Engineer: The target is a barstar (barnase inhibitor) domain-containing protein from Alcaligenaceae. Its site combines acidic helices with a neighboring loop that carries aromatic side chains.

Target sequence: MTRSGLSPLQKQLQRGGVLDSSAHAPDALADAAREQGLAFFSADCDRARSRSAAMRAIAKAVDFPEFFGGSFDALYDCLCDTVLDQKGGVVLWLEKLHSGDPALKDDAKRIETVCGDVADFAKENGRVFAFAISHAGRHPDPVPGEAQSWSATGGD

Starting minibinder, 76 residues: MRRRYRARTPREAYFYAVDYFYRKLRRYRQTEARLAAKAAAGTLTPRERRDLARAERDLRVYEDQYYYYLRLYLAQ

Co-folded model of the target and the binder:
Amino acid sequence: MTRSGLSPLQKQLQRGGVLDSSAHAPDALADAAREQGLAFFSADCDRARSRSAAMRAIAKAVDFPEFFGGSFDALYDCLCDTVLDQKGGVVLWLEKLHSGDPALKDDAKRIETVCGDVADFAKENGRVFAFAISHAGRHPDPVPGEAQSWSATGGD
Amino acid sequence: MRRRYRARTPREAYFYAVDYFYRKLRRYRQTEARLAAKAAAGTLTPRERRDLARAERDLRVYEDQYYYYLRLYLAQ
Repeated sequence: MTRSGLSPLQKQLQRGGVLDSSAHAPDALADAAREQGLAFFSADCDRARSRSAAMRAIAKAVDFPEFFGGSFDALYDCLCDTVLDQKGGVVLWLEKLHSGDPALKDDAKRIETVCGDVADFAKENGRVFAFAISHAGRHPDPVPGEAQSWSATGGD
Repeated sequence: MRRRYRARTPREAYFYAVDYFYRKLRRYRQTEARLAAKAAAGTLTPRERRDLARAERDLRVYEDQYYYYLRLYLAQ
């Protein structure tokens, strides 16, 4: 991966930090990560209606240890461990984090701040942490007759 | 560096938890000591202030978890 003429995306990944999710498809980020020797993780946050659910989605996607406590401090610590476990670093995609839902708005902002702090940590340790958040709006109301929608009353 | 544990018995599971939290305590005690020295020297950046505060909170949590699992381990 030491070829001259890195693509604009490859250069952006090496810089680390936040990526514009509207400018990149997750598949393209995964391919660019692979080419750069970076681990790629995608956390499906679409069904997360609470901070705890969003934390569990991230923990599952990145495979945090079973002792993960679910706090923002724990999120920072475990993402930093993940960065140190990977020789080049990490690219993290958060799919459909419902930042536009009042139940998650503040938590989504805190998750983004944590990820930014992890990116700084990675840089200080000669590694990459880049991340993108695919933001979503308010969770939809339940659709009558669909069993999976009955738990939606807590999010609005 | 991060290790994945496969415990065959409850005793092994508790041992791995004790080891995990001990390593966390060691790491964050070092971080806290380094940043406290910078605080005393007046050279902390705003980011380092957040890091120090986080390390202090983490040390409390990880110490509680360490002793919790140590008690379980010793009870086996």

How do they meet?

Analyst: All structures and binding changes here are computed, not measured, and reflect how a prediction rates each variant's interface. The binder's first helix lies against the target's loop at Pro65 and Phe67 and reaches its Asp77 and Asp81. The second helix faces target Asp73, Tyr76, Asp77, Asp117 and Glu124.

Engineer: What does Arg2Phe + Ala13Leu + Arg50Lys do to the binder?

Analyst: It is predicted to improve binding and becomes the running best. In the binder's opening loop, position 2 trades a backbone hydrogen bond to target Asp85 for packing against target Phe64, Pro65 and Asp81. Binder Leu13 reaches target Glu66 and Phe67, which alanine did not, and binder Tyr69 also meets Phe67. Lys50 keeps the salt bridge to target Asp117. Better coverage of the target's loop plausibly helps, though no mutation is isolated.

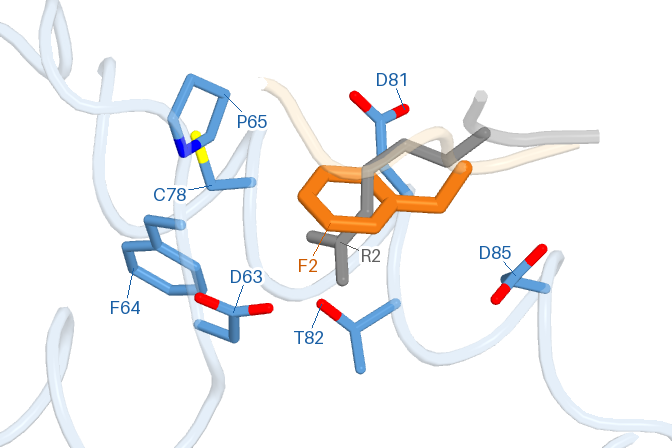
Arg2Phe near target Phe64, Pro65, Asp81 and Asp85, with the old side chain gray, the new one orange and target residues blue. Here and below, any dashes link polar atoms that lie close in one sampled model; the discussion ignores those that don't recur across predictions.

Engineer: What about Tyr5Trp + Arg54Asp?

Analyst: Predicted affinity decreases sharply, and no reliable pose emerges. In the running best, binder Tyr5 touches target Phe67, while binder Arg54 bridges target Asp73 and Asp117 and rests against Tyr76. An aspartate between those acids would probably be repelled, although the bulkier tryptophan may contribute.

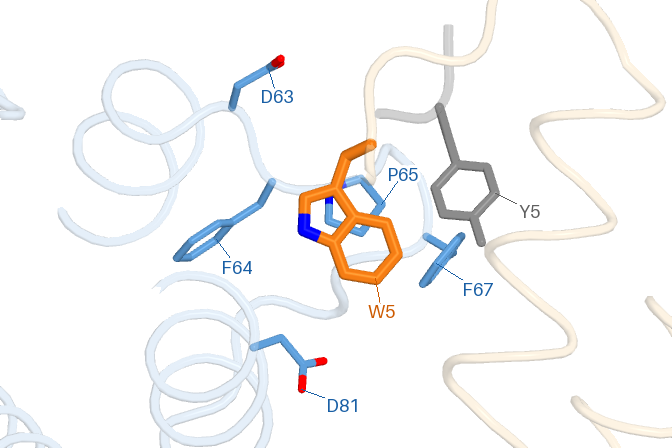
Tyr5Trp beside target Phe64, Pro65 and Phe67.

Engineer: And Phe2Arg + Tyr5Phe + Tyr20Glu?

Analyst: This mutant is computed to be strongly unfavorable, with no dependable placement. All three original rings lie against the target's loop, binder Tyr20 against its Pro65 and Phe67. Turning two of them into charged groups likely suits that nonpolar patch poorly.

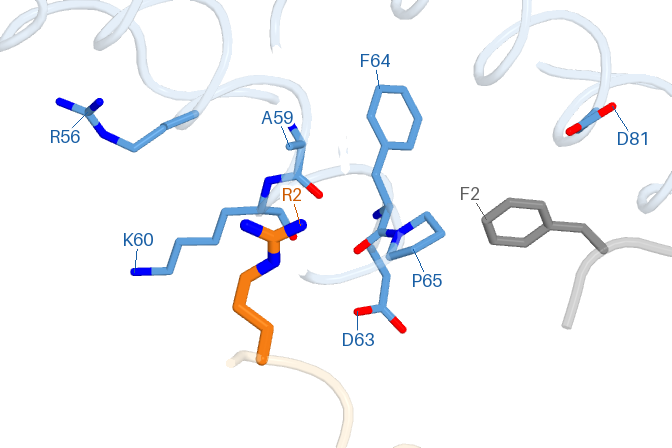
Phe2Arg, overlaid on the earlier design's pose, near target Asp63, Phe64 and Pro65.

Engineer: How does Ala7His + Tyr20Trp + Lys24Arg fare?

Analyst: Predicted affinity is essentially unchanged, so the running best stays. Binder Trp20 keeps the loop contacts, reaches target Cys78 and hydrogen bonds to target Asp81. Binder Arg24 retains the bridge to Asp81 but loses target Asp77, which binder Tyr62 now leans against. Binder His7 finds no steady partner, and Tyr5 leaves target Phe67. Gains and losses may cancel.

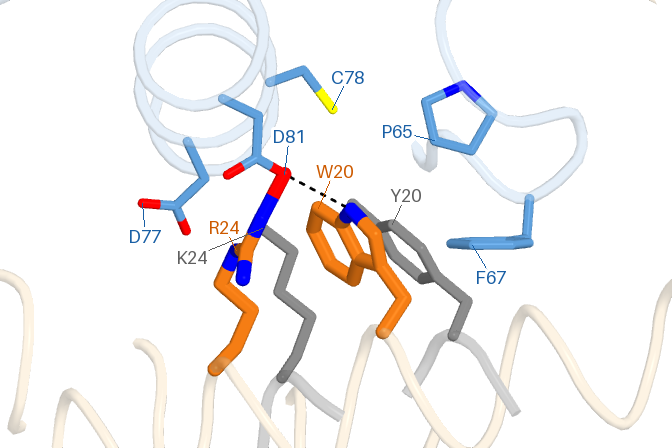
Tyr20Trp + Lys24Arg with target Pro65, Phe67, Asp77, Cys78 and Asp81.

Engineer: What happens with Phe2Tyr + Tyr5Phe + Tyr20Glu?

Analyst: It is predicted to impair binding severely, leaving the pose uncertain. Binder positions 2 and 5 both stay aromatic this time, so suspicion falls on glutamate beside target Pro65 and Phe67. However, both Tyr20Glu mutants also carry Tyr5Phe.

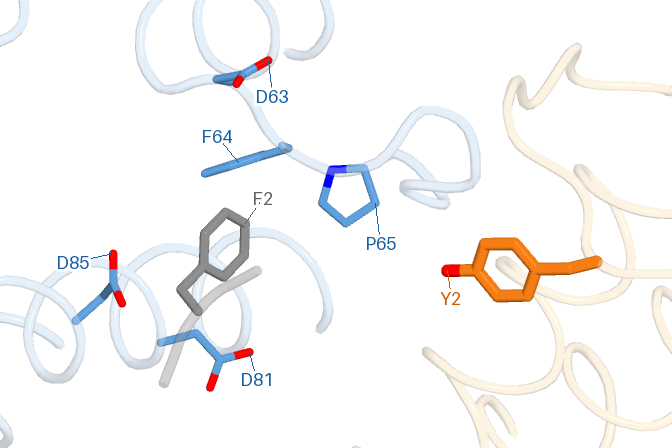
Phe2Tyr, overlaid on the earlier pose, near target Phe64, Pro65 and Asp81.

Engineer: And Ala7His + Lys24Arg + Arg54Tyr?

Analyst: Predicted affinity decreases greatly, and the complex cannot be modelled with confidence. The first two mutations are tolerated alongside Tyr20Trp, which points toward Arg54Tyr. A neutral ring cannot replace the salt bridges to target Asp73 and Asp117.

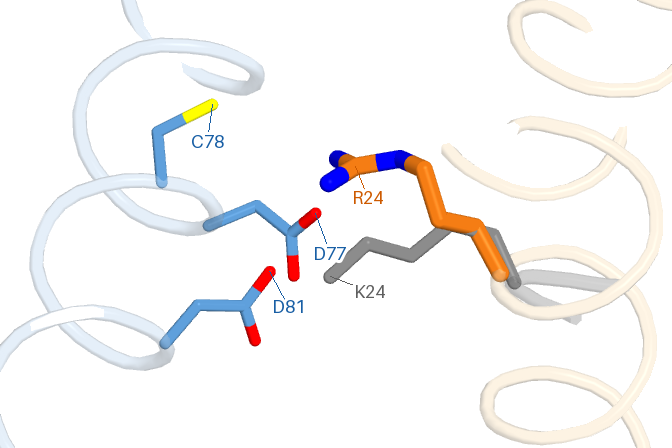
Lys24Arg, overlaid on the earlier pose, with target Asp77, Cys78 and Asp81.

Engineer: What does Asp58Ile + Glu63Arg do in the second helix?

Analyst: It is predicted to boost binding greatly and is carried forward as the running best. Binder Asp58 sat close to the like charges of target Asp73 and Asp77, whereas isoleucine nestles against Asp73. Target Asp77 also gains a salt bridge from binder Arg27 and packing from binder Tyr62. Relief of repulsion is a likely reason. Binder position 63 has no steady contact before or after, but its charge reversal could help near so acidic a surface.

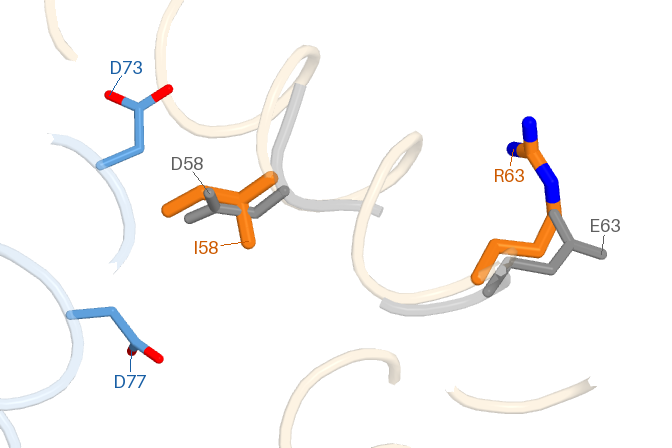
Asp58Ile + Glu63Arg with target Asp73 and Asp77.

Engineer: From there, how does Arg3Phe + Tyr5Phe + Tyr20Arg compare?

Analyst: It is computed to be highly unfavorable and yields no trustworthy pose. Binder Arg3 only grazes target Asp63, but both tyrosines cover target Phe67. Even a positive charge may be a poor substitute for the ring at position 20, though Tyr5Phe again clouds that reading.

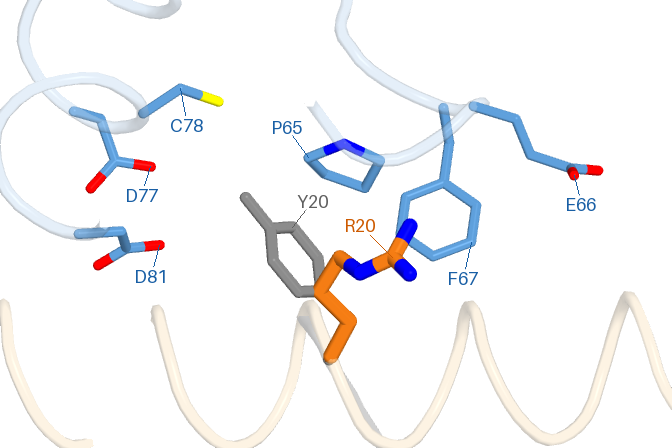
Tyr20Arg, overlaid on the earlier pose, near target Pro65, Phe67 and Asp81.

Engineer: What about Leu13Ile + Arg54Gln?

Analyst: The pair is predicted to diminish binding markedly. Binder Ile13 merely brushes target Glu66 and Phe67, where leucine sat closely. Binder Gln54 stays against target Tyr76 and hydrogen bonds to Asp73, but the salt bridges are gone. Looser packing and lost charge may both matter.

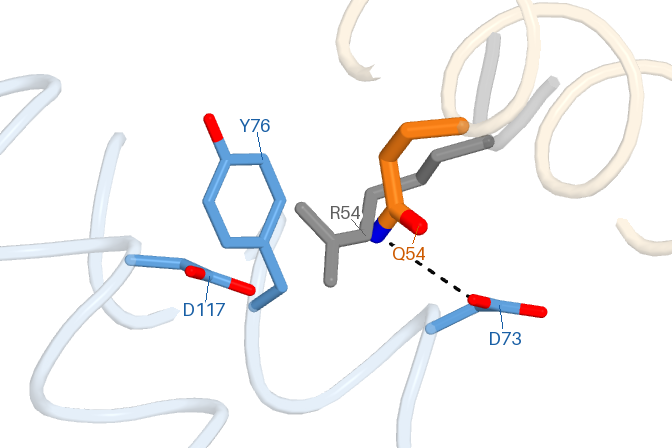
Arg54Gln among target Asp73, Tyr76 and Asp117.

Engineer: And Phe2Asn + Arg54Met + Arg57His?

Analyst: Predicted affinity decreases steeply. Binder Met54 lies against target Tyr76 and Asp117 without pairing charges, and His57 hardly reaches target Asp73, which arginine bridged. Binder Phe2 only skims target Asp85 in the running best, and asparagine loses even that. Binder Tyr62 gains target Ala74, while Leu13 loses target Phe67. The missing salt bridges seem the likeliest cause.

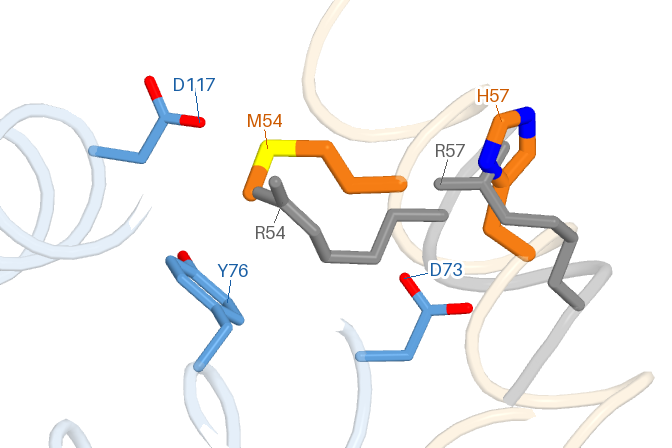
Arg54Met + Arg57His with target Asp73, Tyr76 and Asp117.

Engineer: What comes of Arg27Lys + Tyr28Phe + Tyr62Asp?

Analyst: This mutant is predicted to impair binding greatly. Binder Lys27 preserves the bridges to target Asp77 and Asp81, but the tyrosine hydrogen bonds to Asp77 disappear. Binder Phe28 still touches that acid without a hydroxyl to offer, while Asp62 loses contact and brings a like charge. Poorer partnering of Asp77 probably explains the loss.

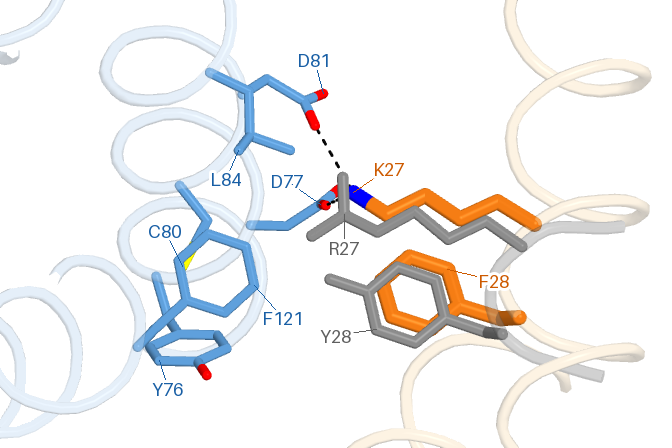
Arg27Lys + Tyr28Phe near target Tyr76, Asp77 and Asp81.

Engineer: How about Arg3Ile + Arg54Gln?

Analyst: It is computed to be very unfavorable. Binder Ile3 gives up a faint contact with target Asp63, and Gln54 retains only target Tyr76. A new salt bridge from binder Arg4 to Asp63 and contact between binder Tyr62 and target Ala74 do not compensate. This again suggests that position 54 needs its charge.

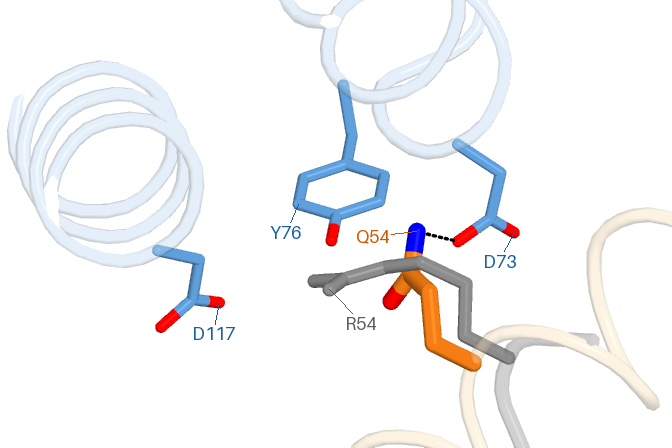
Arg54Gln beside target Asp73, Tyr76 and Asp117.

Engineer: What does Ala17Lys + Ile58Leu + Tyr62Arg do?

Analyst: Predicted affinity decreases heavily, with no credible docking. Binder Ala17 sits against target Phe67, where a long, charged lysine may not fit. The mutant also replaces the tyrosine that hydrogen bonds to target Asp77 and reshapes the side chain against target Asp73, so the cause stays open.

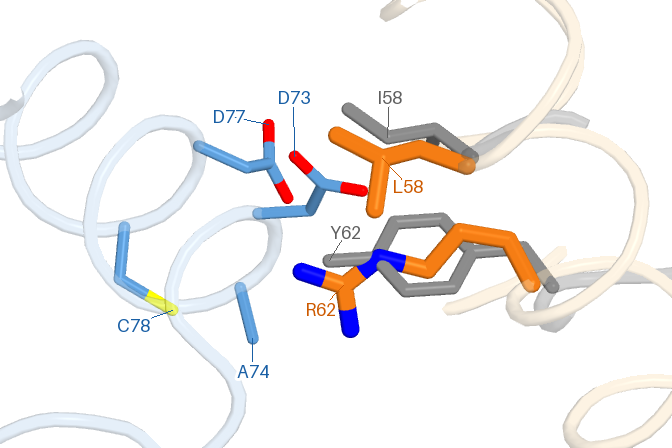
Tyr62Arg + Ile58Leu, overlaid on the earlier pose, near target Asp73, Ala74 and Asp77.

Engineer: And Arg27Tyr + Ile58Tyr?

Analyst: Together they are predicted to diminish binding substantially. Binder Tyr58 touches target Asp73 and Asp77 and hydrogen bonds to the Asp73 backbone. But binder Tyr27 loses the bridges to target Asp77 and Asp81, and binder Arg54 loses its bridge to Asp73. The added packing apparently cannot repay the lost charge pairing.

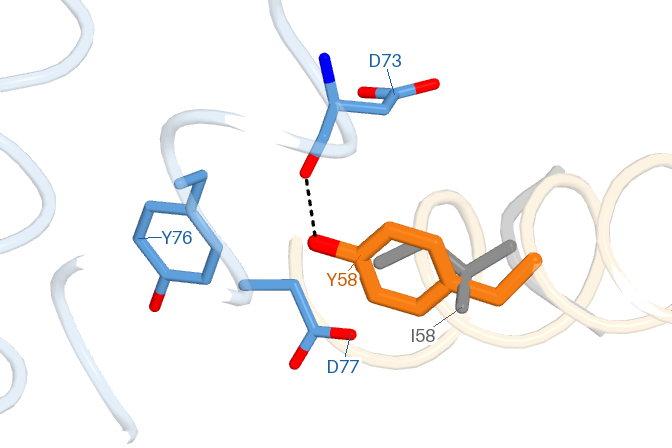
Ile58Tyr with target Asp73, Tyr76 and Asp77.

Engineer: What about Arg3Glu + Arg6Val + Arg27Thr?

Analyst: That is computed to be strongly unfavorable, and the binder has no convincing placement. In the running best, its Arg6 bridges target Asp63 and its Arg27 bridges target Asp77 and Asp81. Removing three arginines while adding an acid likely weakens attraction to this negative surface.

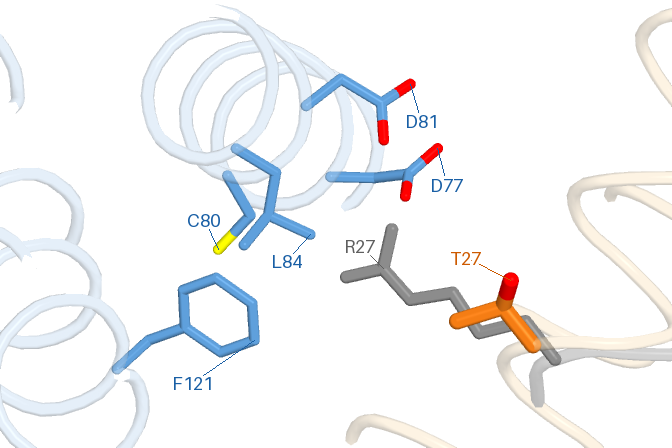
Arg27Thr, overlaid on the earlier pose, near target Asp77, Cys80 and Asp81.

Engineer: How does Leu13Ala + Val18Leu + Tyr20Phe fare in the first helix?

Analyst: It is predicted to impair binding severely, with no reliable pose to inspect. Leu13Ala shortens a side chain that reaches target Glu66 and Phe67, a plausible cost. Binder Val18 has no steady target contact, and position 20 keeps its ring, but their effects cannot be separated here.

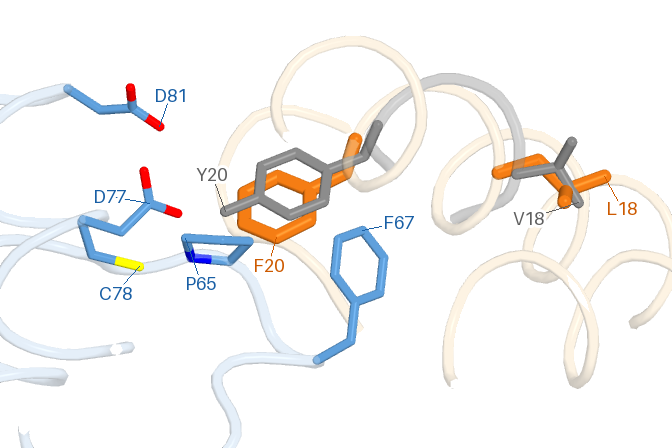
Tyr20Phe + Val18Leu, overlaid on the earlier pose, with target Pro65, Phe67 and Cys78.

Engineer: And Met1Asn + Tyr5Ala + Ile58Lys?

Analyst: Predicted affinity decreases sharply, and the arrangement is uncertain. Binder Met1 only brushes target Asp81 and Asp85, but Tyr5Ala removes a ring from target Phe67. Lysine might seem suited to target Asp73, yet it either fits worse than isoleucine or cannot offset the other mutations.

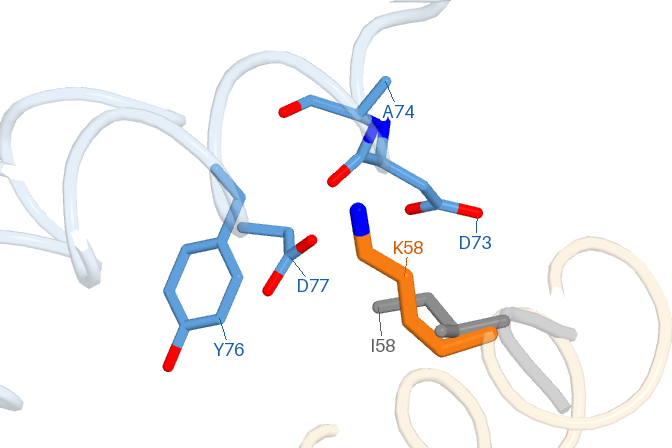
Ile58Lys, overlaid on the earlier pose, near target Asp73, Ala74 and Asp77.

Engineer: What happens with Tyr16Thr + Arg47Lys + Tyr69Leu?

Analyst: It is predicted to diminish binding greatly, and the pose shifts. Binder Arg47 bridged target Asp120 and Glu124, whereas lysine finds no steady partner despite its equal charge. The tyrosines' light contacts with target Phe67 vanish, and binder Leu13 leaves that ring too. Both ends of the interface loosen, though which mutation drives this is unclear.

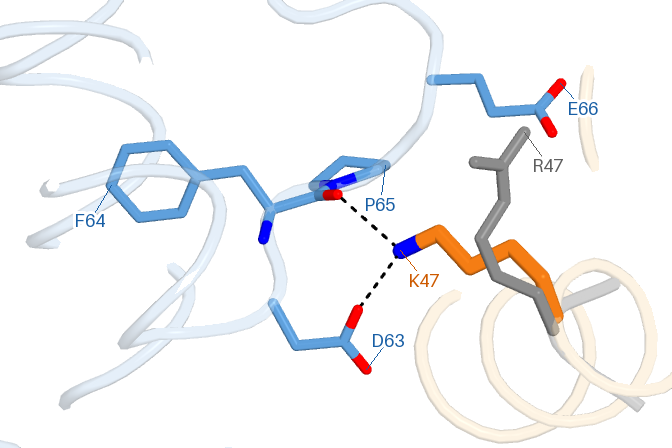
Arg47Lys, with the old binder overlaid on the new pose, and target Asp63, Phe64, Pro65 and Glu66.

Engineer: What about Pro10Arg + Tyr20Phe + Gln30Val?

Analyst: Predicted affinity increases, making this the running best. Binder Phe20 keeps target Phe67 but loses Pro65, and positions 10 and 30, also in the first helix, have no steady target contact before or after. The contacts do not explain the gain. Phenylalanine is tolerated here, suggesting that the earlier Tyr20Phe mutant suffers from Leu13Ala or Val18Leu.

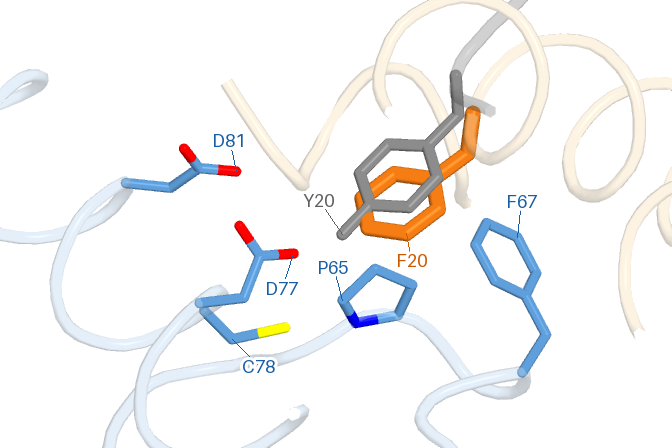
Tyr20Phe near target Pro65, Phe67 and Cys78.

Engineer: Which design is best overall?

Analyst: That one, with predicted binding far better than the start and a confidently modelled interface. It carries Arg2Phe + Pro10Arg + Ala13Leu + Tyr20Phe + Gln30Val + Arg50Lys + Asp58Ile + Glu63Arg.

Final sequence: MFRRYRARTRRELYFYAVDFFYRKLRRYRVTEARLAAKAAAGTLTPRERKDLARAERILRVYRDQYYYYLRLYLAQ

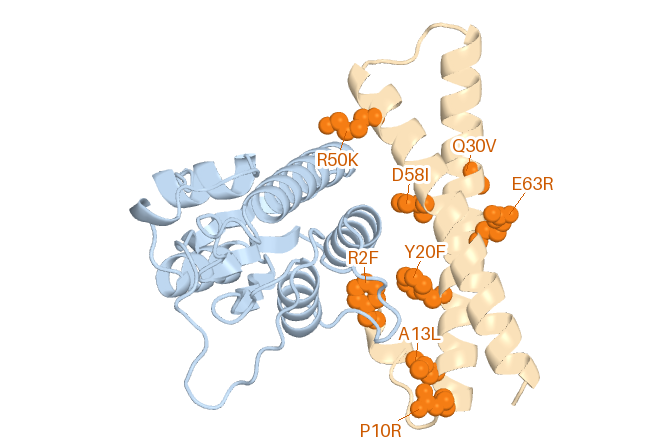
The final complex, with the target pale blue, the binder pale orange and side chains that differ from the start as orange spheres.

Engineer: So what does this target want from a binder?

Analyst: The predictions favor nonpolar cover for its loop from Phe64 to Phe67. The binder supplies rings at 2, 5, 20, 21 and 69, leucine at 13 and a small alanine at 17.

For the acidic helices, they favor well-placed positive charges. Binder Arg54 spans target Asp73 and Asp117, and every mutant replacing it is computed to be far worse, though each has other mutations too. Binder Lys24 and Arg27 pair with target Asp77 and Asp81, while binder Arg47, Lys50 and Arg57 meet further acids. Binder tyrosines 28 and 62 offer hydrogen bonds to target Asp77, and uncharged Ile58 suits the spot beside target Asp73.

The predictions argue against acids facing those carboxylates, charged side chains at binder positions 17 and 20, and giving up salt bridges for extra packing.